# Mutating a minibinder against a cAMP-binding domain

The target is the cAMP-binding domain of CRP or a regulatory subunit of cAMP-dependent protein kinases, from Parapedobacter.

Target sequence: MNRFINYIHQRIPLSAPAKAFIRRHSRVLVYDRFAHFMTPEVRMPYWCVVLDGLACGYTLDADGQRHIRWFAKEMQGFAGLRHLYTPKQAEHYIQFTEVTTILCIRASHMREGKERFTEVSELLHLMNQRYKERQDKLINVLQQTLAYDRYVRFLTDFPELAKRITPEQQMDFINIARPTYFRVQKQYLTDK

Starting binder sequence: MLTKEEALELFSGLREDQREDAEEFLTYAAEYSENGLITPAEIEFFKQFPKNWDEELNEKYLN

Folding the sequences together gives this model.
């Protein structure tokens, strides 16, 4: 039994033809830790879901500092398609922070599926809504003025991610400089 | 730098389903370019895509 199709079916009932369409057009790939799926120079016209592992999207600022914009863990989606009307230079790197297995569907097939099946359209909406919810949590973290409060909010809102990513990844995700990160972490552990 | 047609030739030896992926990738890359040309970086990136394709996991997860 296909675990991805079951995961979706529990949330959005899928007709037999919609399940068959997804199975027919899905491909499973494995990437090594730190491999890139996409760079700003290369567009990957695929809609993807993480089956096992962890992916992130990041940008580099003018000083070469990494800013991690999102993570996608198991059963969370990401896309190589640009849905933004922004300049090409504003686009992300997509990198796997663990050995990662993904399910991919070509953009043209997802567009076809959206047009043919209401439940495929609902699947895309659900995945976009969940992405927006994760990004809203990150915004709430980043809006904490004091670094200690930002660190504590990160642990509260992203508890699994906090245990799963490195200090450097946390720093670049919640925008805390290295000396400050270790100071607030020490303060947190002492106060507990 | 290659046209879409020239770049497609580099993938002519792939099996049919992989050639379909290559064509969609190259169509998209050409569409986003200023001049319809495909960069060496784009070609190299897509050459890696079939290598990461895992047929055993496809059978396990999809069948």
């Amino acid at each position: 039994m296909n675990r991805f199709i079951n995961y979706i079916h529990q949330r959005i009932p899928l007709s037999a033809p919609a399940k068959a369409f997804i199975r027919r057009h899905s491909r499973v790939l494995v990437y090594d830790r730190f491999a890139h799926f996409m760079t700003p120079e290369v567009r990957m016209p695929y809609w993807c879901v993480v089956l096992d592992g962890l992916a992130c999207g990041y940008t580099l600022d003018a000083d070469g500092q990494r800013h991690i914009r999102w993570f996608a863990k198991e059963m969370q989606g990401f896309a190589g398609l640009r849905h933004l009307y922004t300049p090409k230079q504003a686009e992300h790197y997509i990198q796997f922070t663990e050995v990662t297995t993904i399910l991919c569907i070509r953009a043209s097939h997802m567009r076809e599926g959206k047009e043919r099946f209401t439940e495929v359209s609902e699947l895309l909406h659900l995945m976009n809504q969940r992405y927006k919810e994760r990004q809203d949590k990150l915004i709430n973290v980043l809006q904490q003025t004091l670094a200690y409060d930002r660190y504590v909010r990160f642990l509260t809102d992203f508890p699994e991610l906090a245990k799963r990513i490195t200090p450097e990844q946390q720093m670049d995700f919640i925008n805390i400089a290295r000396p400050t990160y270790f100071r607030v972490q020490k303060q947190y552990l002492t106060d507990k | 730098m290659l046209t879409k047609e020239e770049a497609l030739e580099l993938f002519s030896g792939l099996r049919e389903d992989q050639r379909e992926d290559a064509e969609e990738f190259l169509t998209y890359a050409a569409e986003y370019s200023e001049n319809g040309l495909i960069t060496p970086a784009e070609i190299e990136f897509f050459k890696q895509f079939p290598k990461n394709w895992d047929e055993e996991l496809n059978e396990k997860y999809l069948n």

Nothing here comes from measurement: every structure and every outcome is a prediction.

## Acidic residues of helix 2 and the face of helix 4

Trial 1 puts arginine in place of Asp17, in the binder's helix 2, and predicted binding is greatly reduced against the reference, meaning the best design so far, here the starting one. Asp17 only grazes the target's Arg27 and Arg106, and the mutant cannot be placed on the target with confidence. A positive charge near two arginines probably brings repulsion.

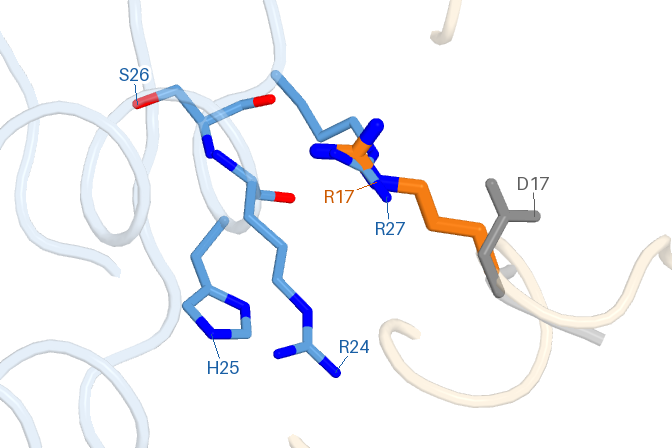
Arginine (orange) in place of Asp17 (gray), overlaid on the reference pose, with target Arg24, His25, Ser26 and Arg27 in blue. The close-ups each come from a single predicted structure, whose polar contacts are dashed; some don't hold up in repeat predictions, and the text doesn't count them.

In trial 2, glutamate in place of Leu57 in helix 4 is predicted to be tolerated, and the reference stays as it is. Leucine lies against target Val28, whereas glutamate meets Val30, and binder Tyr61 loses its backbone hydrogen bond to target Asn2. The position may be exposed enough to leave a carboxylate in water.

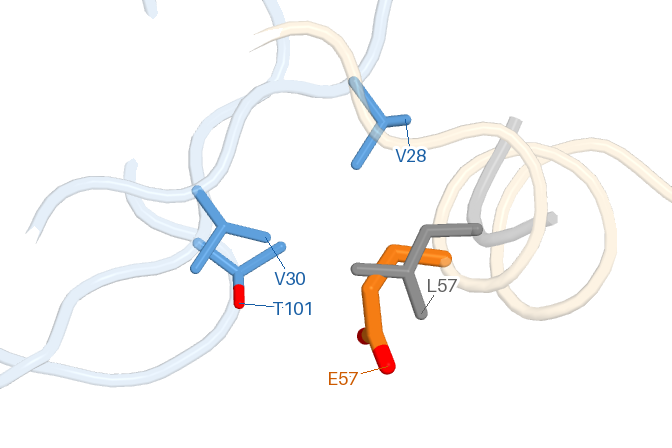
Glutamate in place of Leu57, with target Val28, Val30 and Thr101.

Trial 3 returns to helix 2 with aspartate in place of Glu20. Predicted binding is essentially unchanged, and glutamate stays. The shorter residue retains a backbone hydrogen bond to target Arg106 but gives up the salt bridge, while binder Tyr32 picks up a contact with target Pro87. This particular salt bridge therefore seems dispensable.

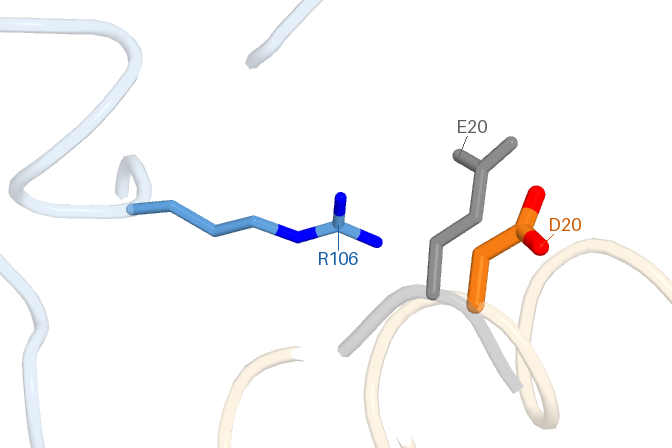
Aspartate in place of Glu20, with target Arg106.

## Helix 3 and the nonpolar patch it shares with helix 2

With methionine in place of Asn52 in helix 3, the design in trial 4 is predicted to bind worse. Asn52 rests against target Leu29 and Tyr31, and its backbone hydrogen-bonds to that of Val30. The mutant has no reliable pose, so it is only a guess that the longer side chain disturbs this close approach.

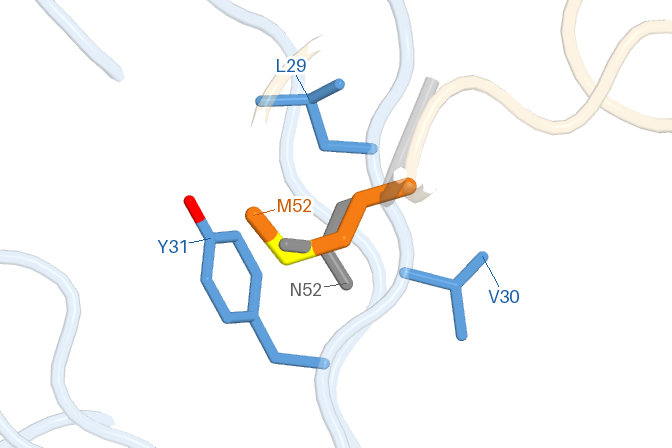
Methionine in place of Asn52, with target Leu29, Val30 and Tyr31.

Trial 5 places methionine in place of Phe45, also in helix 3, and predicted binding is improved. The ring contacts target His36, Phe37, Met38, Thr39 and Val42, and methionine keeps all but Thr39. Elsewhere, binder Tyr61 gains a hydrogen bond to target Arg3, and binder Glu24 loses one to the backbone of target Ser108. A flexible nonpolar chain may fit this loop more comfortably than a rigid ring. Met45 becomes part of the reference.

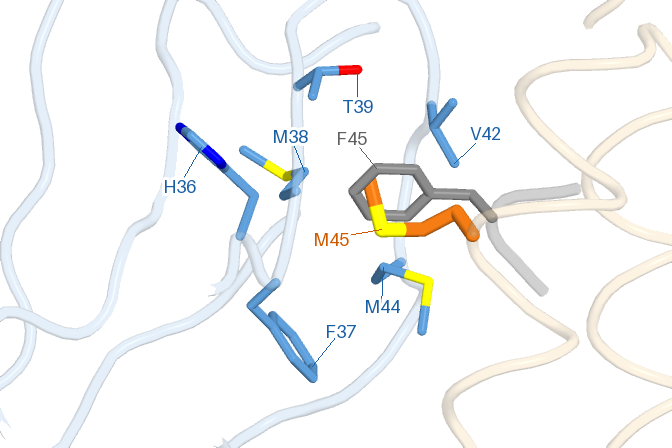
Methionine in place of Phe45, with target His36, Phe37, Met38, Thr39, Val42 and Met44.

In trial 6, glutamate in place of Phe25 in helix 2 is predicted to be severely damaging. The phenylalanine covers target Val42, Met44 and Pro45, and with glutamate no trustworthy complex emerges. These nonpolar residues offer a carboxylate little to replace the water it would shed, which is the likely cost.

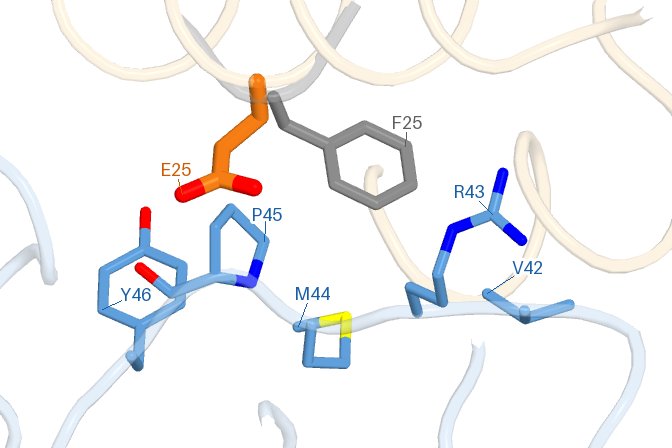
Glutamate in place of Phe25, overlaid on the reference pose, with target Val42 through Tyr46.

Trial 7 tests glutamine in place of Asn52, and predicted binding is reduced. The backbone bond to target Val30 and the contacts with Leu29 and Tyr31 survive. Packing against Val30, present in the current reference, disappears, as does a hydrogen bond from binder Asp21 to target Tyr46. Glutamine carries the same amide one carbon farther out, so polarity alone appears insufficient here.

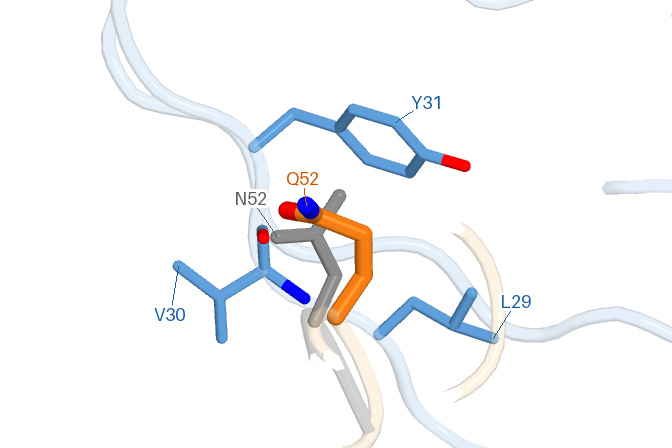
Glutamine in place of Asn52, with target Leu29, Val30 and Tyr31.

## Along the target strand from Arg27 to Tyr31

Phenylalanine in place of Leu62 in helix 4, trial 8, is predicted to be damaging. Leucine sits against target Ser26 and Val28 and makes a backbone hydrogen bond to Arg23. The ring extends the packing to target Asn2, Arg23 and Leu103, but the hydrogen bond is gone. Its bulk may shift the backbone, and touching more residues need not mean a better fit.

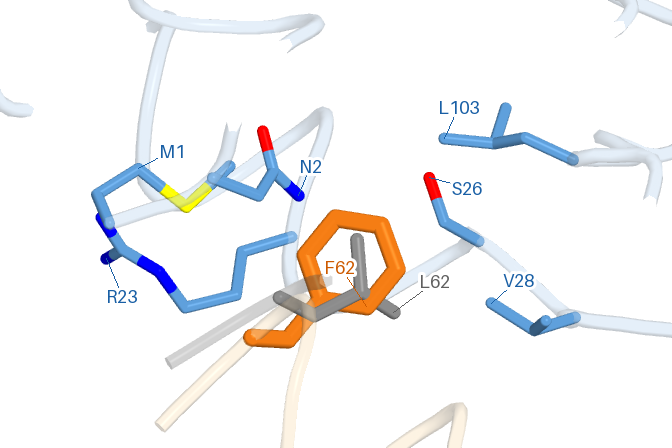
Phenylalanine in place of Leu62, with target Asn2, Arg23, Ser26, Val28 and Leu103.

Trial 9 has isoleucine in place of Asn52, and the design is predicted to bind much worse. Local contacts do not explain this, since packing with target Leu29, Val30 and Tyr31 and the backbone bond all persist. Farther off, binder Asp21 again loses its bond to target Tyr46, and binder Tyr61 trades a backbone bond to target Asn2 for one to Met1. Taken with methionine and glutamine, the result suggests that this site suits asparagine's compact, polar shape.

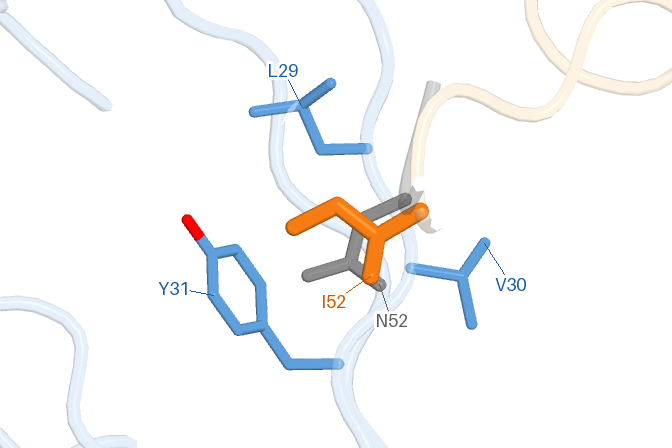
Isoleucine in place of Asn52, with target Leu29, Val30 and Tyr31.

## Around the target's Arg27 and Arg106

In trial 10, glutamate in place of Asp21 in helix 2 is predicted to be advantageous. Both acids form salt bridges with target Arg27 and Arg106 and a hydrogen bond with Tyr46, but glutamate also leans on that tyrosine. Binder Phe49 now reaches target Arg27, while binder Glu24, Phe25 and Asp54 lose contacts with target Ser108, Val42 and Val30, respectively. The extra methylene plausibly adds packing while preserving the charge network. Glu21 joins Met45 in the reference.

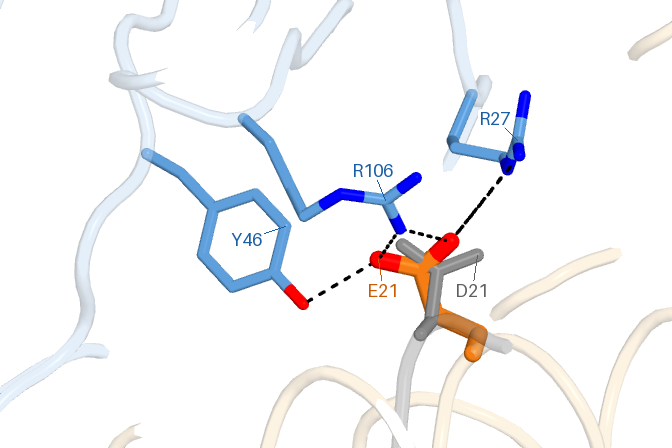
Glutamate in place of Asp21, with target Arg27, Tyr46 and Arg106.

Trial 11 puts alanine in place of Trp53, in the loop after helix 3, and predicted binding is sharply reduced. The tryptophan lies against target Arg27 and Leu29, while the mutant's placement is uncertain. A methyl group cannot cover what an indole ring does, and the ring may also help shape the binder's loop.

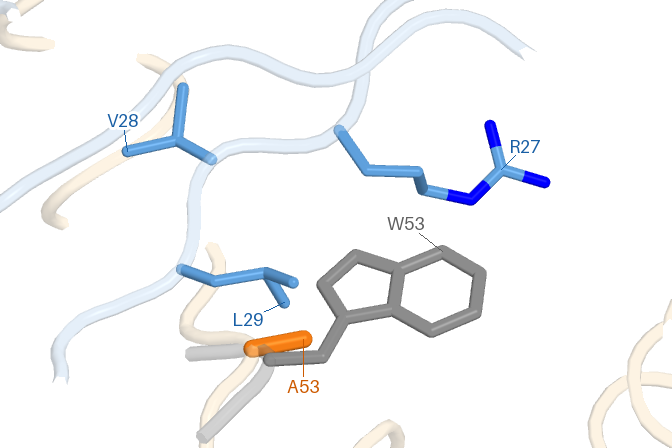
Alanine in place of Trp53, with target Arg27, Val28 and Leu29.

With tyrosine in place of Asn58 in helix 4, the design in trial 12 is predicted to bind better. Asparagine hydrogen-bonds to the backbone of target Val28. Tyrosine bonds instead to the backbone of target Arg23 and rests on Ser26 and Val28, while binder Tyr61 and Leu62 let go of Val28. Binder Gln48 also gains contact with target Tyr31 and a bond to the His36 backbone, and binder Asp54 regains target Val30. The benefit may come from combining a packing surface with a far-reaching hydroxyl. Tyr58 is carried forward.

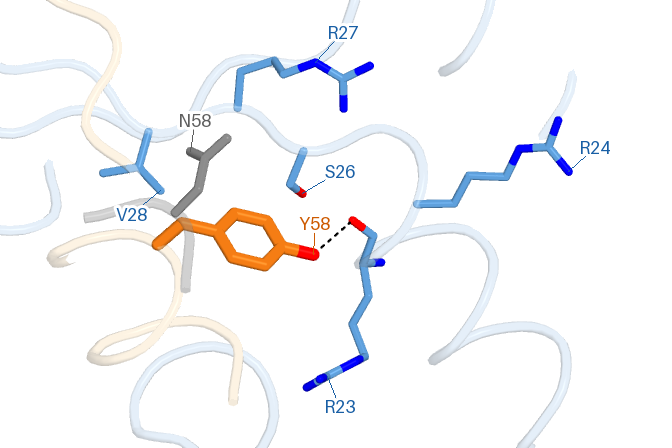
Tyrosine in place of Asn58, with target Arg23, Arg24, Ser26, Arg27 and Val28.

Valine in place of Glu21, trial 13, is predicted to be highly damaging. Glutamate engages target Arg27, Arg106 and Tyr46, and the valine design yields no dependable pose. A short hydrocarbon side chain can make neither salt bridges nor hydrogen bonds, so the charge shared by aspartate and glutamate looks like the main requirement, with length a refinement.

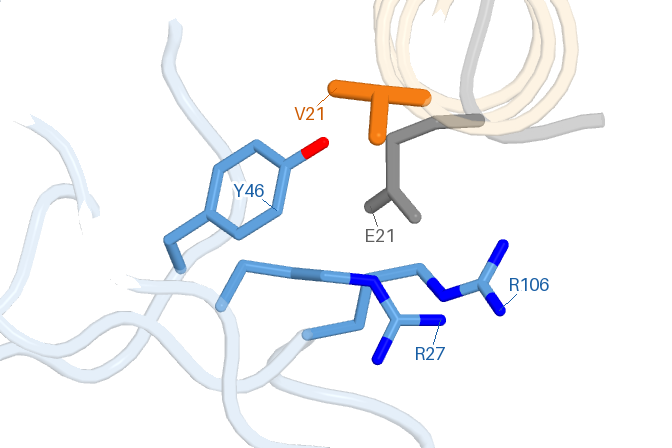
Valine in place of Glu21, overlaid on the reference pose, with target Arg27, Tyr46 and Arg106.

## The rim of the interface

Trial 14 puts serine in place of Asn63, at the binder's C-terminus, and predicted binding is reduced. Asparagine just brushes target Asn2 and Arg23, and serine makes no lasting contact. Binder Met45 loses target His36 and Met38, and binder Gln48 loses target Tyr31, although binder Phe25 and Asn52 gain target Tyr46 and Tyr31, respectively. The binder may shift as a whole, but the local contacts do not show why.

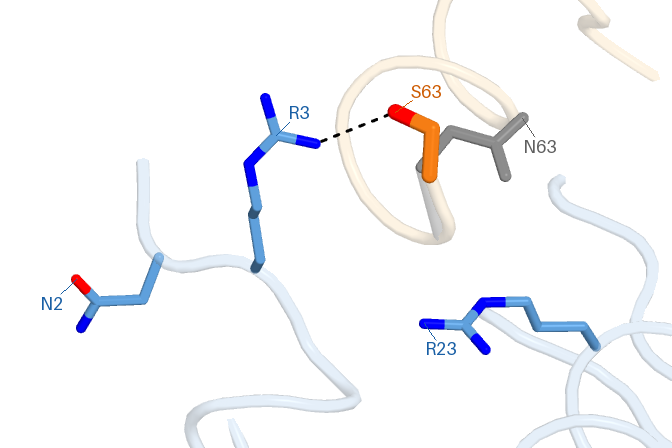
Serine in place of Asn63, with target Asn2, Arg3 and Arg23.

In trial 15, leucine in place of Gln18 in helix 2 gives a design predicted to bind far worse. Neither residue touches the target consistently. Yet binder Met45 parts from target His36, Phe37 and Met38, while binder Asp17 gains a salt bridge to target Arg27 and binder Asn52 meets target Tyr31. The effect is presumably indirect, perhaps through altered packing between the binder's helices.

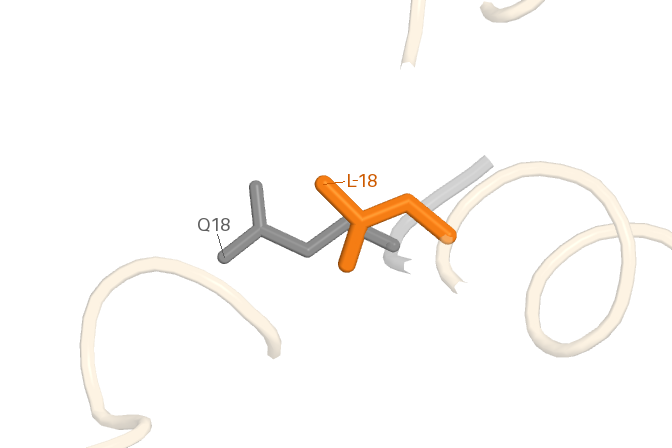
Leucine in place of Gln18, with no target residue near enough to show.

## The interface as a whole

The best design carries glutamate in place of Asp21, methionine in place of Phe45 and tyrosine in place of Asn58. It is predicted to bind far better than the starting design, and its interface is modelled with confidence.

Final binder sequence: MLTKEEALELFSGLREDQREEAEEFLTYAAEYSENGLITPAEIEMFKQFPKNWDEELYEKYLN

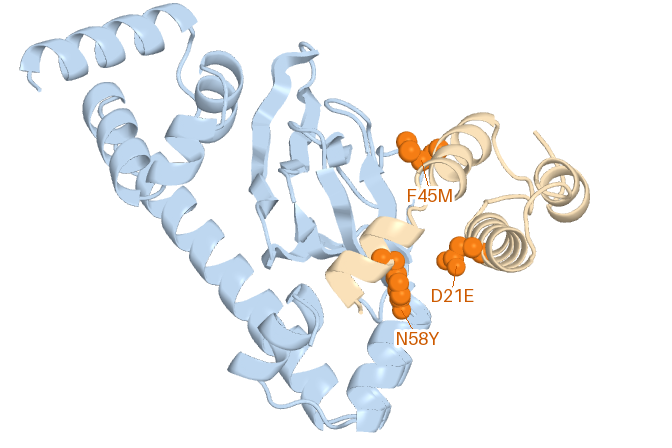
The final complex, with the target pale blue, the binder pale orange and the side chains that differ from the start as orange spheres.

The predictions favor an acid at binder position 21, preferably glutamate, to engage target Arg27, Arg106 and Tyr46. Over the target loop from His36 to Pro45 they favor nonpolar side chains, with the binder's Phe25 alongside a flexible Met45. Along the target strand, they favor a compact Asn52 and a broad Trp53, in a stretch where the backbones of binder Asn52 and Asp54 pair with target Val30 and Val28. In helix 4, Tyr58 and Leu62 each combine packing with a hydrogen bond to target Arg23.

Binder positions 20 and 57 accept the substitutions tried. The predictions argue against a positive charge at 17, an acid at 25, loss of the acid at 21, longer or branched replacements at 52, a small residue at 53 and a bulky ring at 62. They also favor keeping Gln18 and Asn63, even though these residues have little or no direct contact with the target.